# A helical minibinder against GTNG_1419

The target, UPF0346 protein GTNG_1419 from Geobacillus thermodenitrificans: MEKSFYRYLLRFRHGYEEDPVVRFANGAYDDHGFPKGSADYEELSGYLELNGDYLESMVIFDELWEQFLHET

The starting design, an 80-residue minibinder: MESEKQKKLKQLLKELQEFRKEAEEKYGDRPDFEEFLNRVEKIENKVQGLIENGADISDKSLRKLEDVLQYKKRRARILQ

The predicted pose of the binder on its target:
Amino acid sequence: MEKSFYRYLLRFRHGYEEDPVVRFANGAYDDHGFPKGSADYEELSGYLELNGDYLESMVIFDELWEQFLHET
Amino acid sequence: MESEKQKKLKQLLKELQEFRKEAEEKYGDRPDFEEFLNRVEKIENKVQGLIENGADISDKSLRKLEDVLQYKKRRARILQ
Repeated sequence: MEKSFYRYLLRFRHGYEEDPVVRFANGAYDDHGFPKGSADYEELSGYLELNGDYLESMVIFDELWEQFLHET
Repeated sequence: MESEKQKKLKQLLKELQEFRKEAEEKYGDRPDFEEFLNRVEKIENKVQGLIENGADISDKSLRKLEDVLQYKKRRARILQ
């Protein structure tokens, strides 16, 4: 089973827009340049540093990344 | 007359440049640190471009750029 951070992140689109994780998920969904097949922390973090205005803080990304790793 | 956002962008650029110089002095001979420094430079170039173009960025985008600097500082301590 191929793992993708993008596919993991999209699971959170169902929540309330007041949640920054939900806004991150919906922003990434709308971002055609998002590296959708990546499971590489450095590639994802590098992209989000420059292009991820829908991500309020890199802390949110780091916390979700750790959760993604625990989901195998 | 310079806007508050332009003043904040210039201060952020100064902080990014100082951070990169300090990191180069402390870790510049480590091969795993070269890519880290290259990514800091890319952020500097983005901020420099916003200043030069007089960009009217949102408060949210400015706060995100400030957050990214703090993130790079945290990453540098992990790579130490």

The site consisted mainly of a target helix bearing Y41, E42, S45, E49 and L50, the loop from G52 to S57, and the start of the next helix at M58. It offered acidic side chains, some hydrophobic surface and accessible backbone. All structures and changes in binding described here were predicted, not measured.

From the binder's helix 2, R39 formed salt bridges with target E42 and E49, while K42 and K46 met target L50. From helix 3, K64 and D67 engaged the target loop, V68, Y71 and K72 gathered around target E49, and R75 reached target Y41 and E42. Each round was built on and compared with the best design so far, called the reference.

## The target loop and the helix before it

In round 1, K64→H was computed to be neutral and was not kept. The lysine had hydrogen-bonded to the backbone of target L48, G52 and L55 and lain against L55 and M58. Histidine bonded to the backbone of target L48, E49 and G52 and rested on G52 and D53. Elsewhere, binder R63 gained a bond to the backbone of target E56, and binder K42 came away from target L50. Both side chains can donate hydrogen bonds, and here one arrangement seemed about as good as the other.

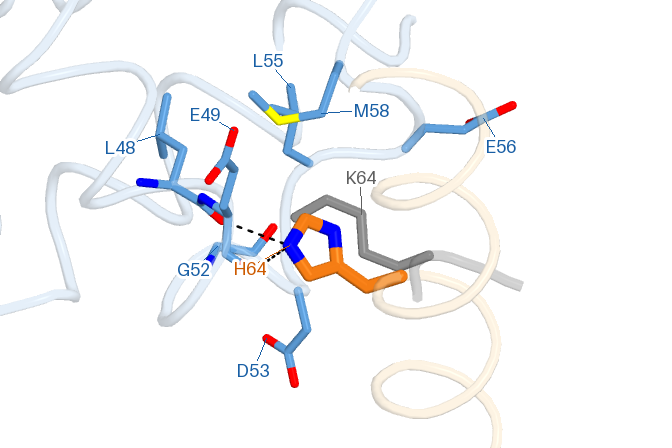
K64→H, with the old side chain in gray, the new one in orange and target residues, including L48, E49, G52 and D53, in blue. The close-ups each come from a single predicted structure, whose polar contacts are dashed; the description keeps to bonds found in a majority of the models.

Round 2 tried I43→P, and the predicted effect was strongly negative. The isoleucine, in helix 2, had only grazed target E49 and L50. Proline actually settled against L50, and binder Y71 and R75 picked up contacts, so the interface did not explain the loss. The likelier cause was the helix itself, since proline lacks the amide hydrogen that a helical backbone needs.

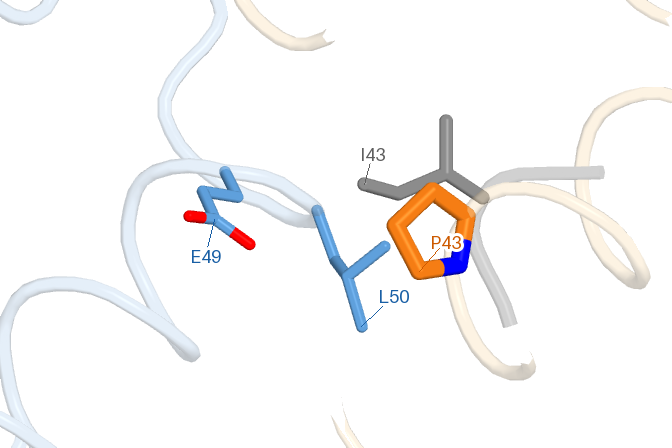
I43→P beside target E49 and L50.

The combination R39→K + I43→V + K72→N, in round 3, was computed to be unfavorable. Binder K39 retained the salt bridge to target E42 and the hydrogen bond to S45, but no longer paired with E49. Binder N72 gave up both its salt bridge and its close packing with that same glutamate, while V43 stayed as marginal as the isoleucine. Taking both positive partners from target E49 was a plausible cause, though the three changes were not separated.

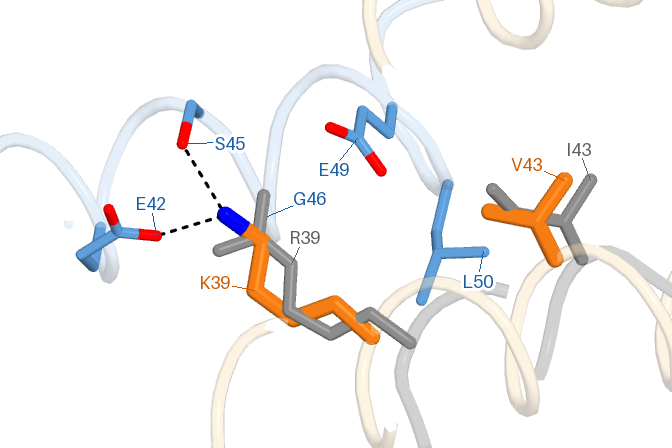
R39→K + I43→V with target E42, S45, G46, E49 and L50.

For K60→M in round 4, the predicted effect was essentially nil. This helix 3 lysine had sat near another positive charge, target R23. Methionine removed that pairing and lay against target R23 and E56, and binder R63 formed a salt bridge with E56. The tidier contacts brought no evident gain, suggesting that the repulsion had cost little.

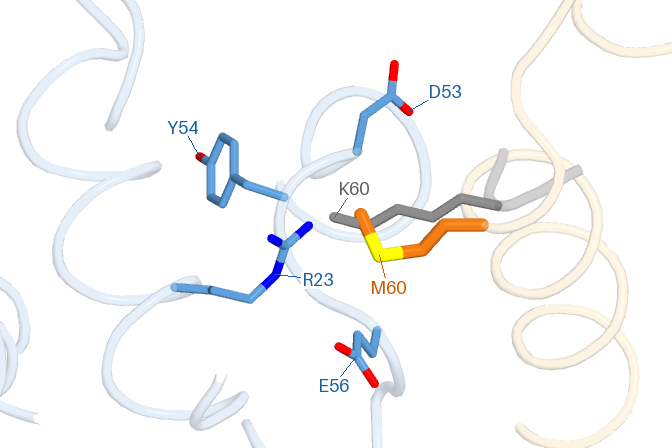
K60→M among target R23, D53, Y54 and E56.

Round 5 combined K42→N + I43→V + K64→H and was computed to be neutral, leaving the starting design as the reference. The shorter N42 largely withdrew from target L50, V43 made only glancing contact, and H64 formed the same backbone bonds as in round 1. Binder R39 and K46 gained packing, but D67 lost its hydrogen bond to target S57 and R75 its salt bridge to target E42. Gains and losses may have cancelled.

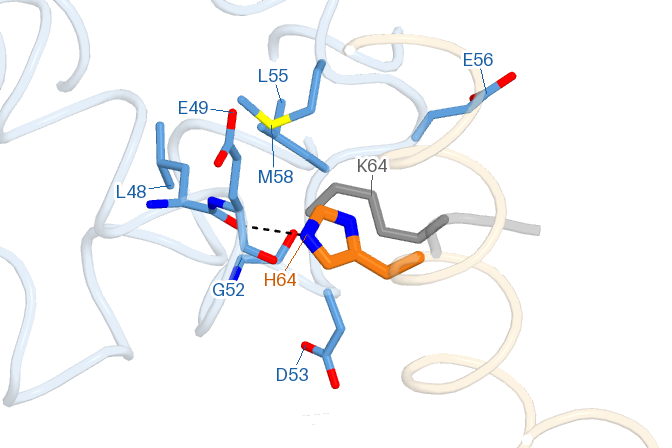
K64→H against target L48, E49, G52, D53 and M58.

## Around target E49 and E42

K72→Y, alone in round 6, was computed to be highly unfavorable. The lysine had both lain along target E49 and paired with its charge. Tyrosine preserved the packing and offered a hydrogen bond, but the salt bridge was gone, and new packing by binder E35, R39 and I43 did not compensate. This suggested that a neutral donor was a poor substitute for a positive charge here, although the ring's bulk may also have mattered.

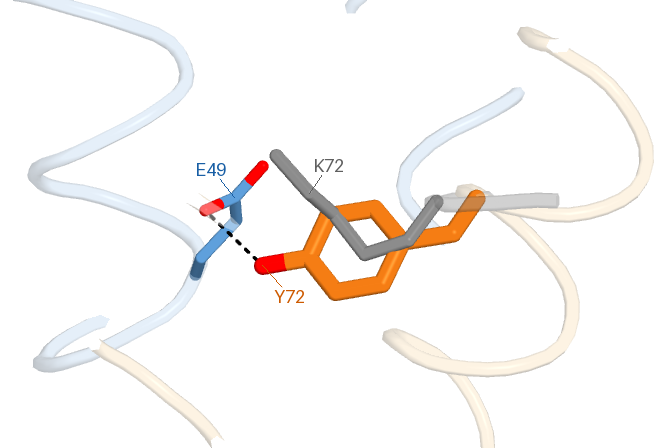
K72→Y next to target E49.

In round 7, K46→E + D67→S + K72→H had a large negative predicted effect. The binder could not be placed reliably on the target, so there were no new contacts to interpret. Previously, binder K46 had bonded to the backbone of target L50, D67 to target S57 and the M58 backbone, and K72 had paired with target E49. Glutamate cannot donate to a backbone carbonyl, serine has less reach than aspartate, and histidine is mostly uncharged, so any of the three could have contributed.

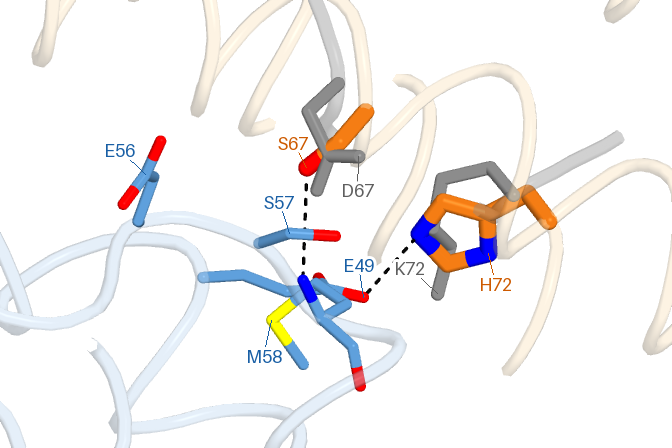
D67→S + K72→H with target E49, E56, S57 and M58.

Round 8 brought R39→H + K64→H + E66→Q, which was computed to be favorable and became the reference. Binder H39 exchanged the arginine's salt bridges and hydrogen bonds for packing against target E42 and G46, where glycine leaves room for a ring. H64 again bonded to the backbone of target L48, E49 and G52 and lay against G52, D53 and M58. Position 66, in helix 3, had no lasting target contact before or after.

Other binder residues gained contacts too: E35 with target E42, I43 with target L50, and Y71 through a hydrogen bond to target D62. The helices may have seated better as a whole. Since K64→H alone had been neutral, the gain apparently needed at least one of its companions.

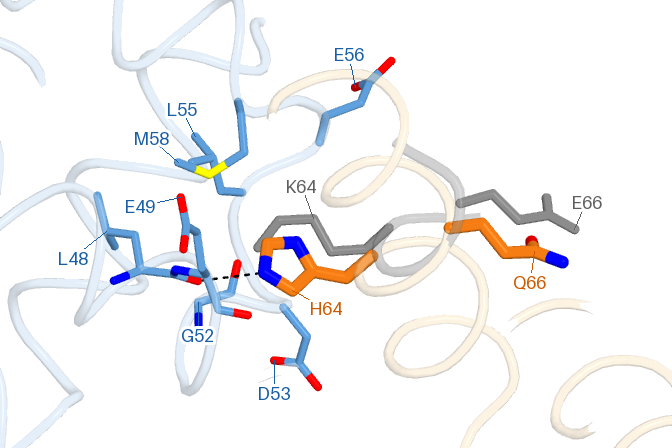
K64→H + E66→Q with target residues including L48, E49, G52, D53 and M58.

With E35→R + K46→F + R75→H in round 9, the predicted effect was strongly negative. No trustworthy binding arrangement emerged. In the reference, binder E35 on helix 2 had touched target E42 despite their like charges, K46 had bonded to the backbone of target L50, and R75 had packed and hydrogen-bonded with target Y41. Whatever reversing the charge at 35 offered, the set did not benefit. Rounds 7 and 9 both removed K46, which cast suspicion on that loss without proving it responsible.

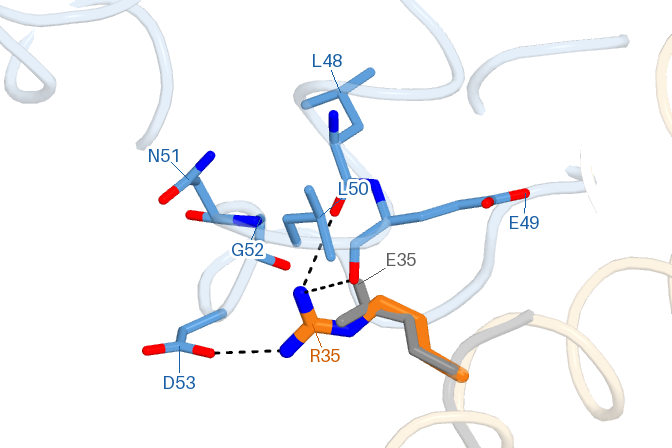
E35→R, with the old binder laid onto the new pose and target residues L48 through D53 drawn.

Round 10, I43→V + Y71→W + K72→R, was computed to be unfavorable. Binder V43 stayed against target E49 but left L50. W71 preserved the tyrosine's packing with target E49, M58 and D62 and its bond to D62, yet lost the bond to Y41; an indole NH can only donate, whereas a hydroxyl can also accept. R72 kept the salt bridge to target E49 without the packing. Binder H39 and K42 lost packing as well, though H39 gained a bond to target E42. This round alone could not apportion the cost.

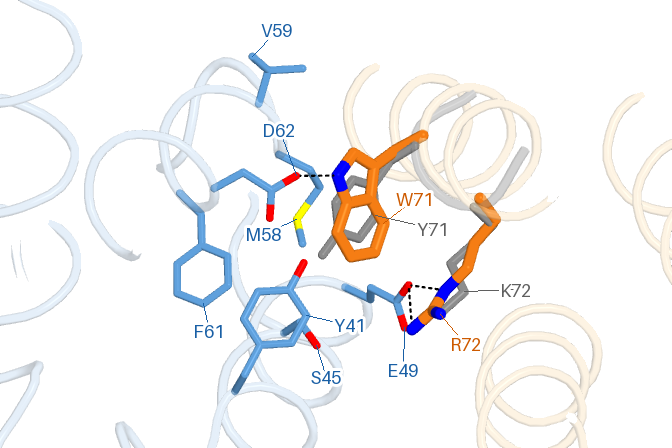
Y71→W + K72→R with target residues including Y41, E49, M58 and D62.

## The target backbone from L48 to G52

Round 11 made the reversion H64→K, and its predicted effect was large and negative. Lysine recovered its bonds to the backbone of target L48, G52 and L55, but not its original packing, and the ring's contacts with G52, D53 and M58 disappeared. On helix 2, binder E35 and H39 stopped packing against target E42, and I43 against target L50. The two residues had been interchangeable in the starting design, but alongside H39 and Q66 they were not. Histidine at 64 probably supported the way this version of the binder sat.

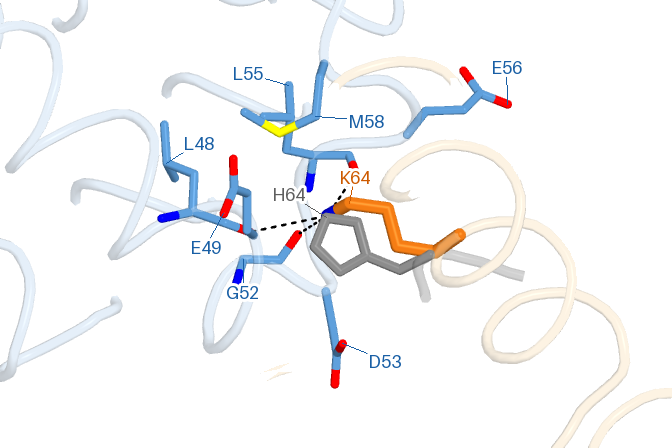
H64→K beside target L48, G52, D53, L55 and M58.

K72→R by itself, in round 12, was computed to be slightly unfavorable. Arginine held the salt bridge with target E49 but no longer lay against it, while binder H39 gained a bond to target E42 and left G46. Together with round 6, this suggested that charge mattered most at 72 and that lysine's fit added a little more.

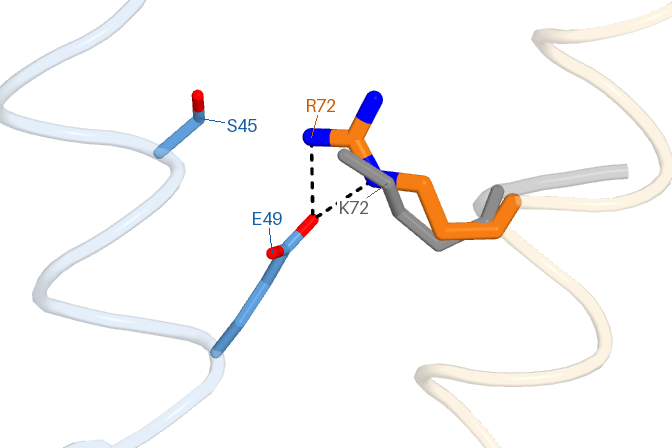
K72→R near target S45 and E49.

In round 13, the predicted effect of H64→F was negative. Phenylalanine covered target G52, D53, L55 and M58 but could make none of the histidine's hydrogen bonds to the backbone. The same helix 2 packing was lost as in round 11. In this setting, position 64 appeared to need a ring and a hydrogen-bond donor together, and phenylalanine and lysine each supplied only one.

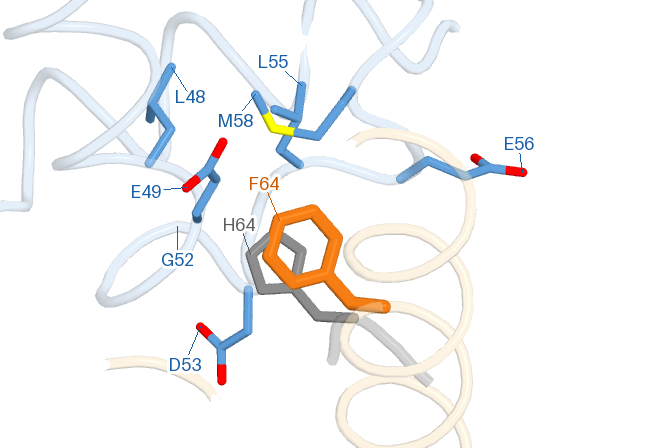
H64→F with target residues including G52, D53, L55 and M58.

## Target L50 and the binder's periphery

Round 14 isolated I43→V, which was computed to be slightly favorable and was carried forward. Isoleucine had rested against target E49 and L50 in the reference, whereas the smaller valine only brushed them, so the contacts did not explain the gain. With valine mildly helpful and R72 only mildly harmful on the same reference, W71 became the likeliest liability in round 10, though it was never tried alone.

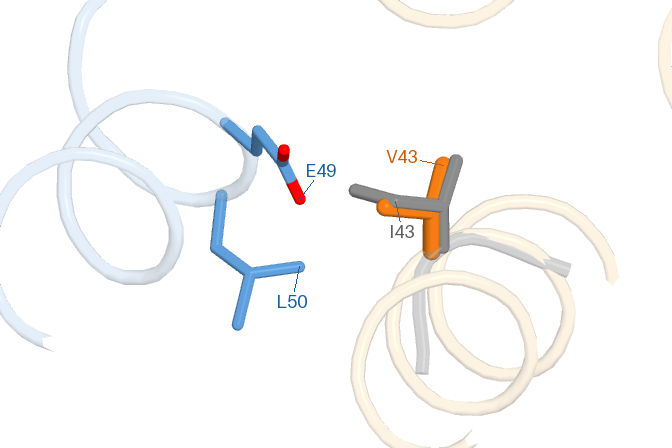
I43→V beside target E49 and L50.

For Q6→M + A23→V + E34→D in round 15, the predicted effect was slightly positive, and all three were kept. Binder positions 6 and 23 lay in helix 1 and position 34 in helix 2, and none made persistent contact with the target before or after. Any benefit was presumably indirect, perhaps through the binder's own fold, and could not be assigned to one change.

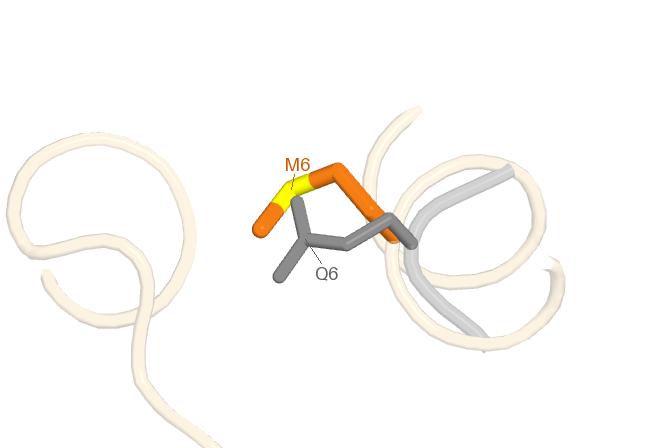
Q6→M, with no target residue near enough to be drawn.

## The whole interface

The best design overall came from round 15: MESEKMKKLKQLLKELQEFRKEVEEKYGDRPDFDEFLNHVEKVENKVQGLIENGADISDKSLRHLQDVLQYKKRRARILQ

It carried Q6→M + A23→V + E34→D + R39→H + I43→V + K64→H + E66→Q. Relative to the start, the predicted effect was strongly positive, and the interface was modelled with confidence.

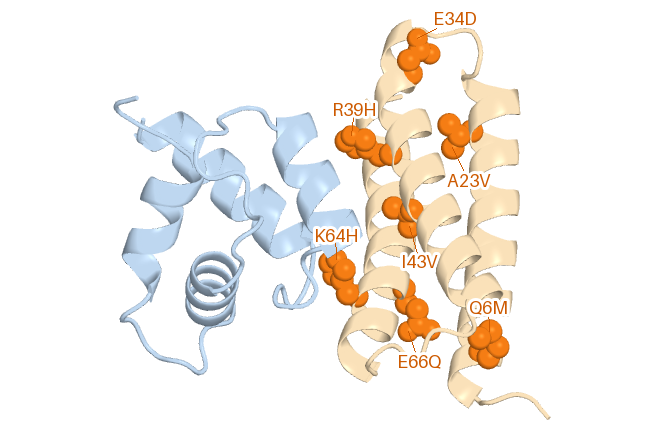
The final complex, with the target in pale blue, the binder in pale orange and side chains that differ from the start as orange spheres.

The predictions favored a binder that surrounded target E49 and hydrogen-bonded to the neighboring backbone. The clearest preferences were on helix 3: lysine at 72, giving both charge and packing against target E49, and histidine at 64, giving backbone bonds and a ring against target G52 and D53. That histidine showed its advantage only alongside H39, which lay against target E42 and G46, and Q66.

The best design also retained V68 against target E49, Y71 between target Y41 and D62, D67 at target S57 and M58, K46 at target L50, and R75 at target Y41. The case for these was weaker, since V68 was never varied and the rest were changed only in combinations. At binder position 43, a modest hydrophobic residue sufficed, with valine slightly ahead.

The predictions argued against proline at 43, tyrosine or, more mildly, arginine at 72, and lysine or phenylalanine at 64 once H39 and Q66 were present. They also disfavored the combinations that replaced K46 along with polar contacts on helix 3.